Side-chain swaps in a minibinder against a DUF547 protein

A tryptophan on one of the target's helices stands out at this site, where a loop of the binder reaches it at several points. The target is a DUF547 domain-containing protein from Bacteroidota, and the design is a 78-residue minibinder.

Target sequence: MRPLKLVTLLFFLTQVLVAQNSSVSHEKWDAFLKNHVNAVGQVNYKEIKKNSAELEGYLKVLESAQPTKSWTKNESKAYWINAYNAFTVKLIVDNYPLKSIKDIGSPWDKKFIKLANKIYTLNDIENKILRPQYQDARIHFAIVCAAKSCPILRNKAYFPATLDKQLDESAKLFLSDTSRNKISVSKIEISEIFTWFNSDFTKNMKLIAYLNQFSPVKIASNAKITNITYNWTLNE

Starting binder: SLFEGPPPMGRMELMDMVEAYYIKLEQLEDEIAADPEAAREQMYEKIADIREENANDGDEEVEERLEELEEELEEALQ

Backbone model:
Amino acid sequence: MRPLKLVTLLFFLTQVLVAQNSSVSHEKWDAFLKNHVNAVGQVNYKEIKKNSAELEGYLKVLESAQPTKSWTKNESKAYWINAYNAFTVKLIVDNYPLKSIKDIGSPWDKKFIKLANKIYTLNDIENKILRPQYQDARIHFAIVCAAKSCPILRNKAYFPATLDKQLDESAKLFLSDTSRNKISVSKIEISEIFTWFNSDFTKNMKLIAYLNQFSPVKIASNAKITNITYNWTLNE
Amino acid sequence: SLFEGPPPMGRMELMDMVEAYYIKLEQLEDEIAADPEAAREQMYEKIADIREENANDGDEEVEERLEELEEELEEALQ
Repeated sequence: MRPLKLVTLLFFLTQVLVAQNSSVSHEKWDAFLKNHVNAVGQVNYKEIKKNSAELEGYLKVLESAQPTKSWTKNESKAYWINAYNAFTVKLIVDNYPLKSIKDIGSPWDKKFIKLANKIYTLNDIENKILRPQYQDARIHFAIVCAAKSCPILRNKAYFPATLDKQLDESAKLFLSDTSRNKISVSKIEISEIFTWFNSDFTKNMKLIAYLNQFSPVKIASNAKITNITYNWTLNE
Repeated sequence: SLFEGPPPMGRMELMDMVEAYYIKLEQLEDEIAADPEAAREQMYEKIADIREENANDGDEEVEERLEELEEELEEALQ
């Protein structure tokens, strides 16, 4: 076989292998978010409940394939972040109207997420997959609990190719949002998520040092730390 | 209430909940000093909730850490 024909055959083989190992498309989720979530993260749950076909279309994409060892780290991480958020929206829509996710019985332990032949809870995705497998504290700025005080549900999907930039953006957006965190040089009143998941933020540095990677203001190392009251009302 | 920060039981692993209350002890030093009896009652209530849930799983590390939290609370109240 001439060298040119061998190179052409190898090119086709690599294209086939890449196609078989590709993750799912998140474009339907991106379109859904643009249609149903505004720039400040308010979700039109009433409209989604009236016509859930767009949401259900994306949930079928998530059901069609799940991460394997052949997916890149960012393909898998983006899949589970988007899945957590999409199924949180589904949980709210299926129980709408309600004032808070807390009005649902055991919302994080509810077994309602059917992917392949396994049933997941939101807790499974957060605490058995996202937190231990990726050890990336920025996920806490991306996954949402449908409450006004949690990180906003962005009107963009997380995509594998831009995931790291998007997670940094979400961290910066969260810390600069004065309804969720009040940050000054000498005093910070921050979200409870930094208490709930403290060990994720402090693996390699003190909390203030971690925050200073994303904070709009450089926080003094001895700043007073308190929490802002967490508002559980629905993010609509 | 002083210790309303952690989410409802079931969102977090039990050890994360215990560690969250350690953090609250440090963060709320002034508030605890202002009303130590309320702080004692509320913290023991939260510890009891975690202990009850841990009884279902029987995790000895969670129980040991809860006992340490009780000791830390009593030291902070002296």

Every structure here, and every call on whether a swap strengthens, weakens or preserves binding, is computed rather than measured.

That tryptophan is the target's W196. In the binder's loop, G5 hydrogen bonds to it through the backbone, P7 lies against W196 and W232, and M12 against W196 and F197. Binder P8 meets target K102, W108 and W232, G10 makes a backbone hydrogen bond to N123, and R11 pairs with E126. The binder's first helix adds salt bridges from D16 to target R131 and from K24 to target E192, with A20 and I23 resting on T195 between them.

All swaps are in the binder, and residues numbered above 78 always belong to the target. Each candidate is built on the best design so far, which I call the reference.

1. Relative to the reference, P7->L/R11->T is predicted to bind worse. L7 keeps both tryptophan contacts and adds F197. T11 still touches W108 and keeps the backbone hydrogen bond to N127, but this short, neutral side chain cannot replace the salt bridge to E126. P8 also loses W232, and E13 loses N127. These losses may outweigh the one gain, and neither swap is kept.

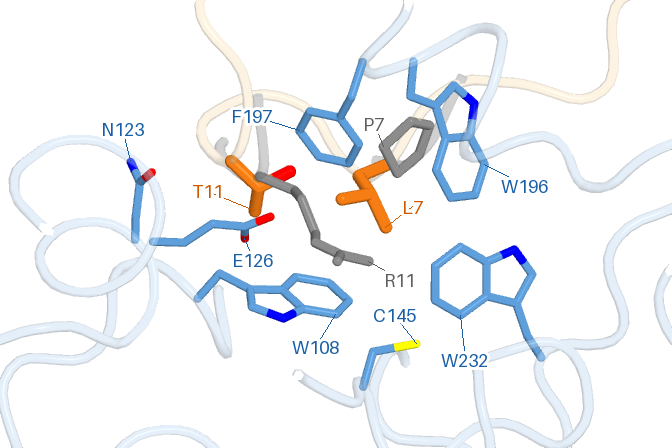
P7->L/R11->T near target W108, E126, W196, F197 and W232, with old side chains in gray, new ones in orange and target residues in blue. The close-ups each come from a single predicted structure, whose polar contacts are dashed; the discussion ignores those that don't recur across predictions.

2. Variant P7->Y/R11->K is computed to be strongly affinity-lowering. It has no reliable bound structure, so there are no new contacts to inspect. Lysine keeps arginine's charge but lacks its flat guanidinium group, while tyrosine puts a bulky ring where a compact proline meets W196 and W232. Either could upset the loop, and the starting design remains the reference.

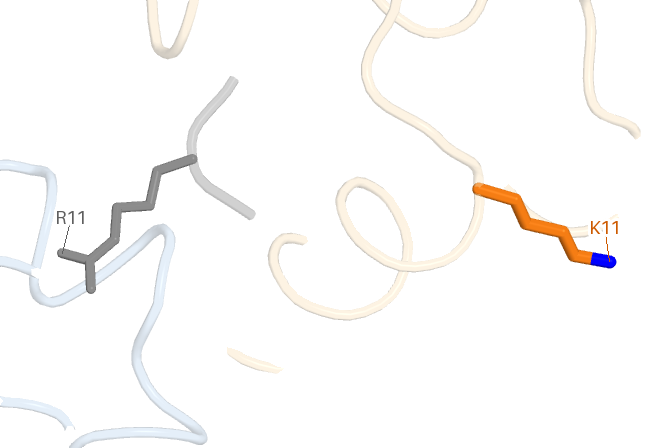
R11->K, with the reference overlaid on the candidate's pose.

3. The effect of G5->Y/A20->S on predicted target engagement is about neutral. Y5 hydrogen bonds to W196 and lies against E192, T195 and W196, where glycine offers only its backbone. S20 trades alanine's packing for a hydrogen bond to the T195 backbone. The extra contacts bring no clear net benefit, perhaps because polar groups must shed water to make them, and the pair is not carried forward.

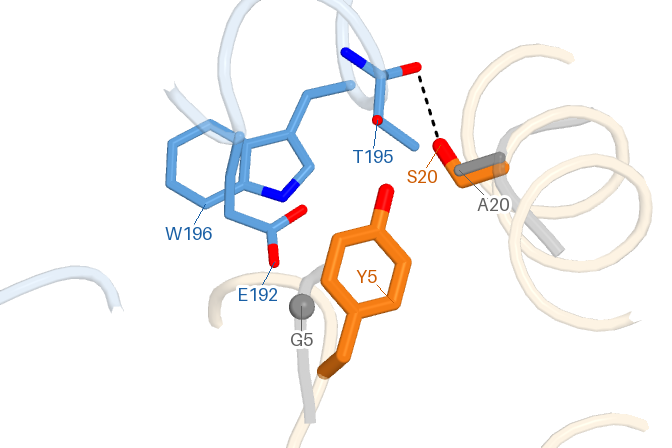
G5->Y/A20->S beside target E192, T195 and W196.

4. Compared with the reference, P8->Y/R11->I is expected to bind far worse, and the binder cannot be placed with confidence. In the reference, P8 nestles against K102, W108 and W232, and R11 also leans on W108. Changing both plausibly disturbs the fit around that tryptophan, besides removing the charge that pairs with E126. Both are dropped.

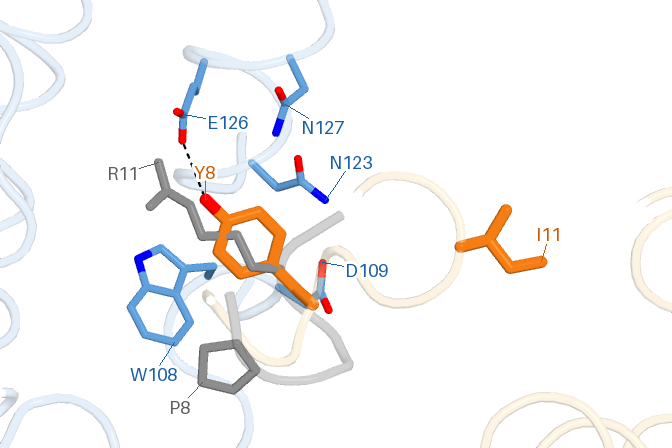
P8->Y/R11->I with target W108, D109, N123, E126 and N127, the reference overlaid on the candidate's pose.

5. Variant R11->V/Q27->S is modelled as sharply affinity-lowering, with no dependable pose. Q27 only grazes T195, I225 and N227, so suspicion falls mainly on position 11, although the two swaps are not separated. Valine is short and branches next to the backbone, which may leave it unable to cover W108 as a long side chain does. The reference stands.

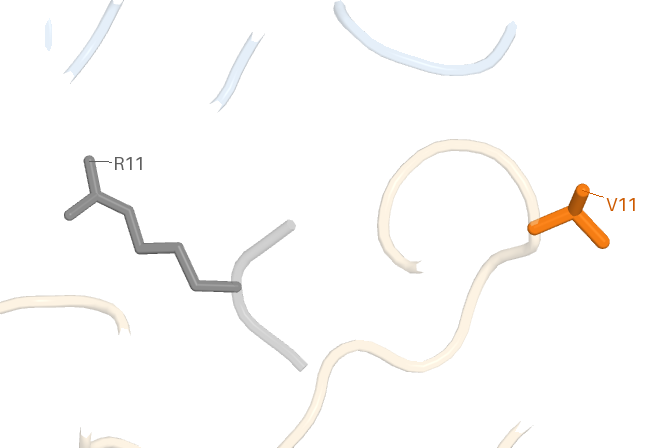
R11->V, with the reference superimposed on the candidate.

6. With D16->N/A20->L, predicted engagement is greatly reduced, and the binding geometry becomes uncertain. Asparagine has roughly aspartate's shape but no charge to offer R131, and leucine adds bulk where alanine sits against T195. The missing salt bridge is a plausible cause, though a poor fit of the leucine cannot be excluded. Neither is retained.

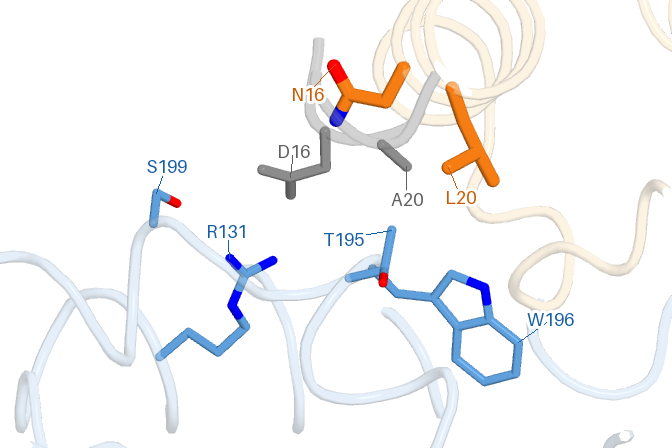
D16->N/A20->L near target R131, T195, W196 and S199.

7. Relative to the reference, D16->Q/K24->R is predicted to bind far worse, and no convincing complex emerges. Both of the helix's salt bridges are involved. Glutamine removes the charge facing R131, while arginine stays positive but changes the reach and shape of the group that meets E192 and N227. Swaps that look conservative can still spoil a charge pair, and these are discarded.

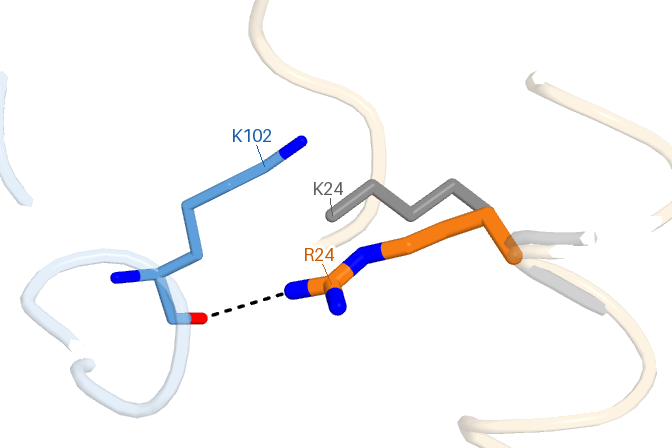
K24->R and target K102, with the reference overlaid on the candidate's pose.

8. Variant G5->V/Q27->L is computed to be roughly affinity-preserving. L27 settles against I225, which glutamine only brushes. V5 gives up the backbone hydrogen bond to W196, but neighbouring P6 takes it over and gains contact with W196 and E192. Meanwhile M12 loses F197. Gains and losses seem to cancel, so the reference is unchanged.

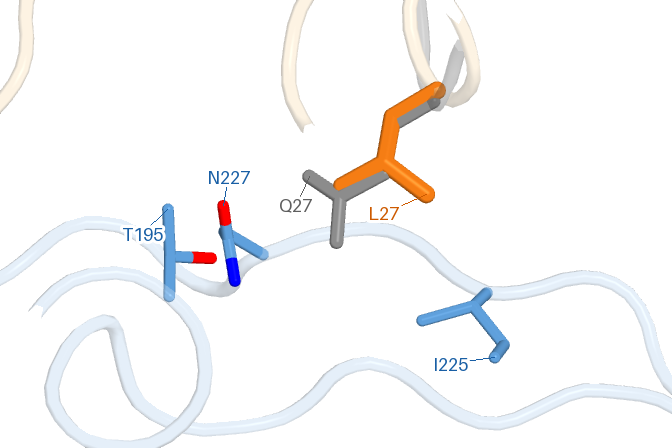
Q27->L beside target T195, I225 and N227.

9. The effect of I23->A/K24->I on modelled engagement is a large reduction, leaving no trustworthy pose. Alanine lacks most of the side chain that I23 lays on T195 and N198. Isoleucine at 24 can supply neither the salt bridge to E192 nor lysine's hydrogen bond to N227. This stretch of helix probably loses its nonpolar and polar footing together, and the pair is set aside.

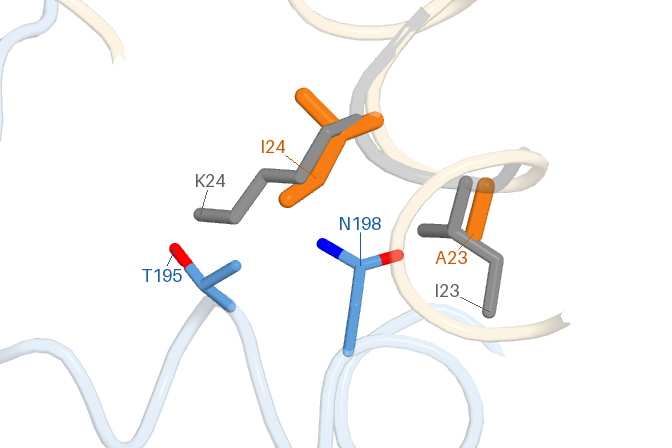
I23->A/K24->I with target T195 and N198, the reference superimposed on the candidate.

10. Against the reference, M12->R/K24->G is expected to bind far worse, and its position on the target is unresolved. Arginine brings a charge to a spot where methionine lies against the rings of W196 and F197. Glycine removes the partner of E192 and tends to destabilize a helix. Either could account for the result, and neither goes forward.

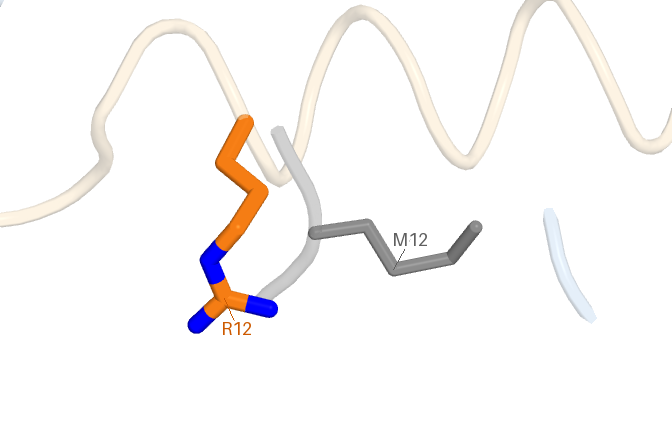
M12->R, with the reference laid over the candidate's pose.

11. Variant P6->R/I23->V is predicted to be strongly affinity-lowering, again without a credible bound arrangement. P6 makes only glancing contact with W196, and valine is just one carbon smaller than the isoleucine on T195 and N198. The old contacts do not readily explain so large a drop, though proline may help by stiffening the loop. The starting design is still the reference.

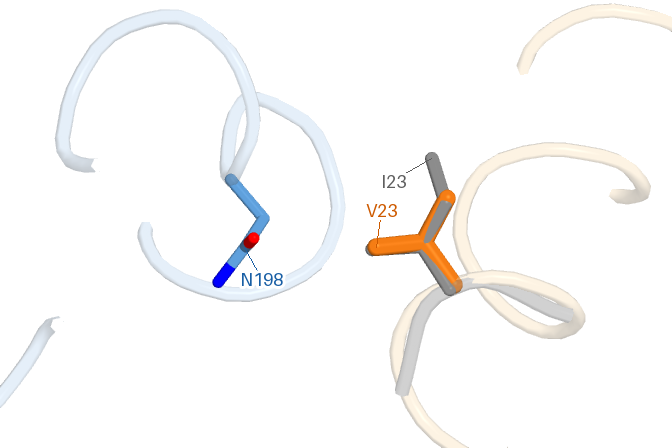
I23->V and target N198, with the reference overlaid on the candidate's pose.

12. With R11->M/A76->I, predicted engagement improves. M11 forfeits the salt bridge to E126 but keeps W108 and the backbone hydrogen bond to N127, and it now reaches C145, W196 and W232. A long, flexible, uncharged side chain appears to suit these largely aromatic surroundings. Position 76, in the third helix, has no steady target contact before or after, so M11 is the likelier contributor, though it is not tested alone. Both swaps enter the reference.

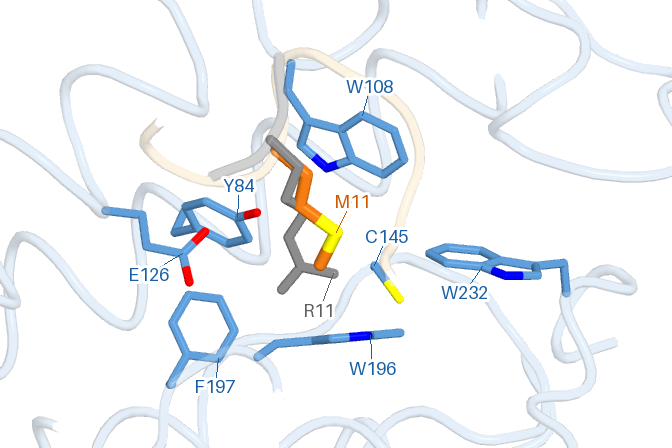
R11->M among target W108, E126, C145, W196 and W232.

13. Relative to this new reference, P7->I/G10->Y is predicted to bind far worse. Y10 lies against K102 and W108, and glycine's backbone hydrogen bond to N123 is gone. P8 loses those same two packing partners and meets W196 instead, while I7 leaves W232 and scarcely reaches W196. The tyrosine seems to displace P8, and a new backbone hydrogen bond from P6 to W196 evidently does not compensate. The pair is dropped.

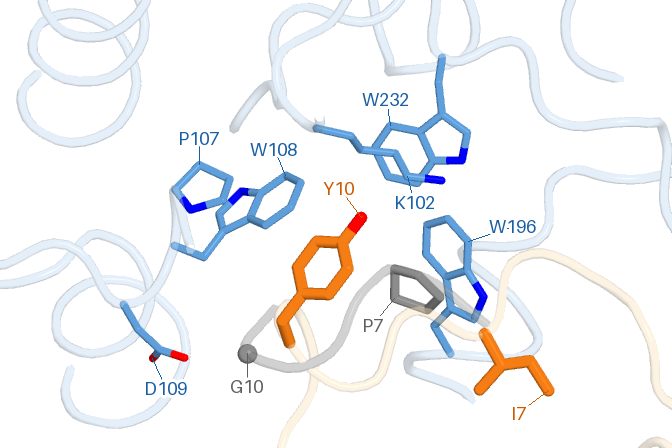
P7->I/G10->Y near target K102, W108, W196 and W232.

14. Variant D16->N/I23->E is modelled as heavily affinity-lowering and cannot be positioned reliably. The charge facing R131 is removed again, and glutamate puts a carboxylate where isoleucine offers a nonpolar surface to T195 and N198. Every candidate lacking D16 fares badly, which suggests that its salt bridge matters, although each carries a second swap. The reference holds.

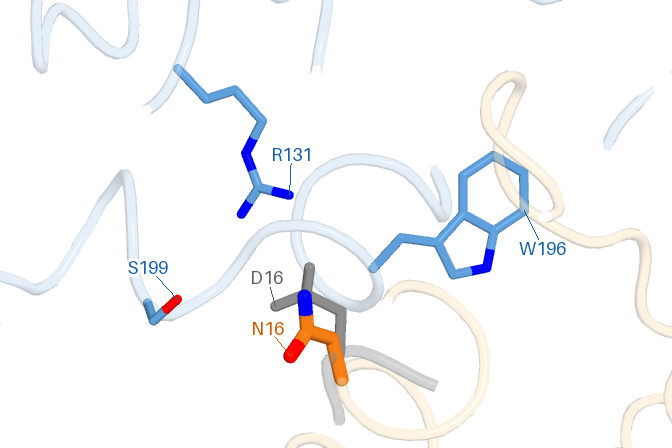
D16->N beside target R131, W196 and S199.

15. The effect of G10->L/Q27->R on computed engagement is a steep fall, with no well-defined complex. Like candidate 13, this adds a large side chain where the loop backbone approaches N123, so glycine's small size or flexibility may be needed. Arginine near T195, I225 and N227 could also play a part. Neither swap is kept.

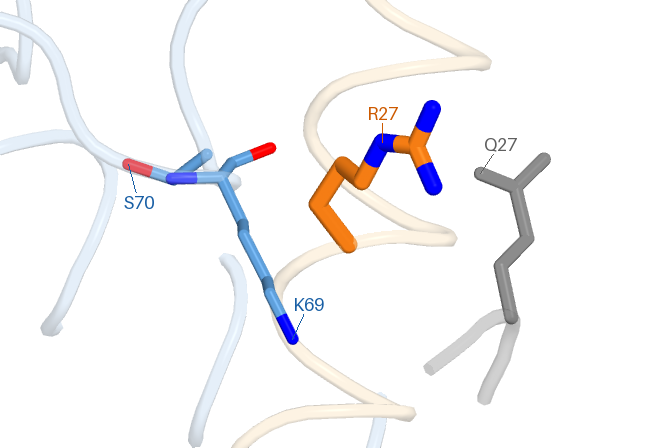
Q27->R with target K69 and S70, the reference superimposed on the candidate.

16. Compared with the reference, P6->A/M12->G is expected to bind better. A6 skims W196 much as proline does. G12 gives up methionine's contacts with W196 and F197 and makes a backbone hydrogen bond to N123, while P7 loses W232 and M11 loses its hydrogen bond to N127. The contacts alone do not clearly explain the gain, but glycine may let the loop sit with less strain around M11. Both swaps are carried forward.

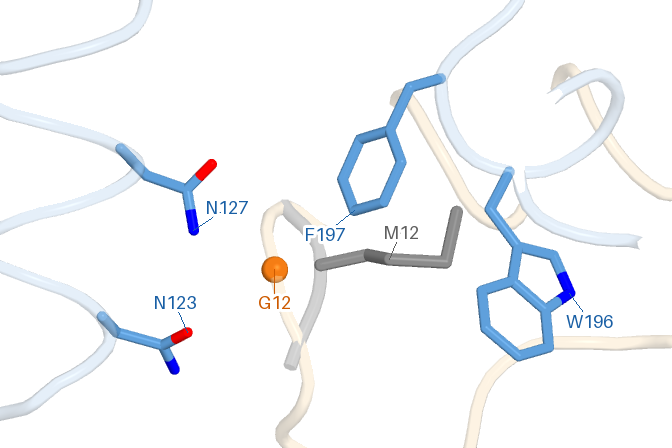
M12->G near target N123, N127, W196 and F197.

17. Variant A20->F/I23->L is predicted to be affinity-enhancing. F20 keeps alanine's contact with T195 and extends an aromatic ring to W196, possibly using room vacated by M12. L23 preserves the contacts with T195 and N198, and Q27 gains a hydrogen bond to the I225 backbone. The credit cannot be divided, but position 20 can evidently accept bulk in this background, with D16 intact. Both swaps are kept.

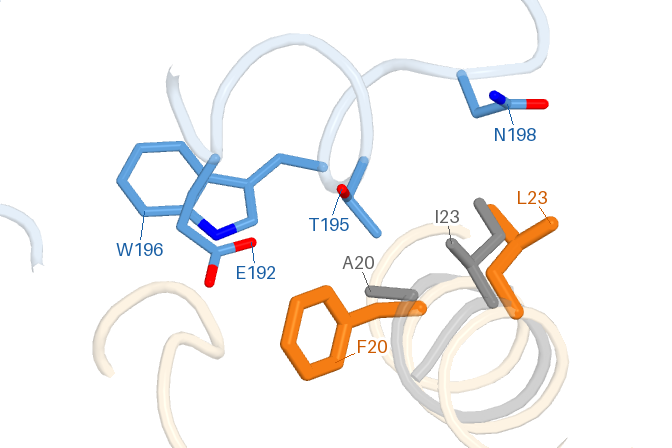
A20->F/I23->L beside target E192, T195, W196 and N198.

Candidate 17 is the best design overall. It carries P6->A/R11->M/M12->G/A20->F/I23->L/A76->I, has a confidently modelled interface, and is predicted to bind far better than the start.

Final binder: SLFEGAPPMGMGELMDMVEFYYLKLEQLEDEIAADPEAAREQMYEKIADIREENANDGDEEVEERLEELEEELEEILQ

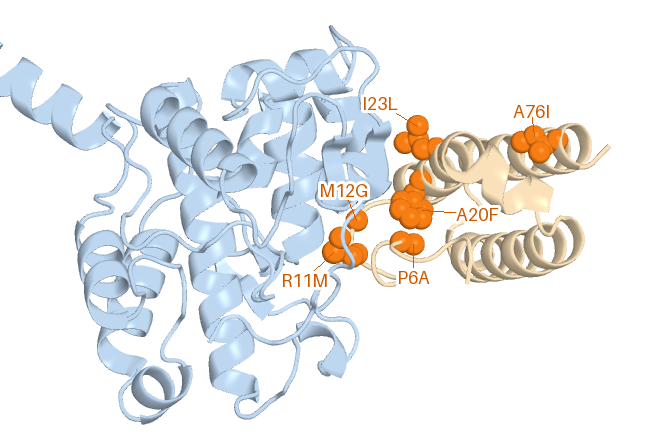
The whole final complex, with the target in pale blue, the binder in pale orange and side chains that differ from the start as orange spheres.

For this target, the predictions favor a compact loop fitted against W108, W196 and W232. That means prolines at binder positions 7 and 8, a long nonpolar methionine at 11, and glycines at 10 and 12, whose backbones hydrogen bond to N123. Position 5 appears tolerant, and nothing ties I76 directly to the interface.

Along the first helix, they favor nonpolar side chains flanked by charges. F20 covers T195 and W196, and L23 covers T195 and N198, while D16 pairs with R131 and K24 with E192. Q27 finishes the edge with hydrogen bonds to I225 and N227.

Because the swaps all come in pairs, the warnings are inferences. The predictions disfavor replacing P7 or P8, adding bulk at 10, placing short branched residues at 11, putting arginine at 12, shrinking or charging position 23, and disturbing either salt bridge on the helix.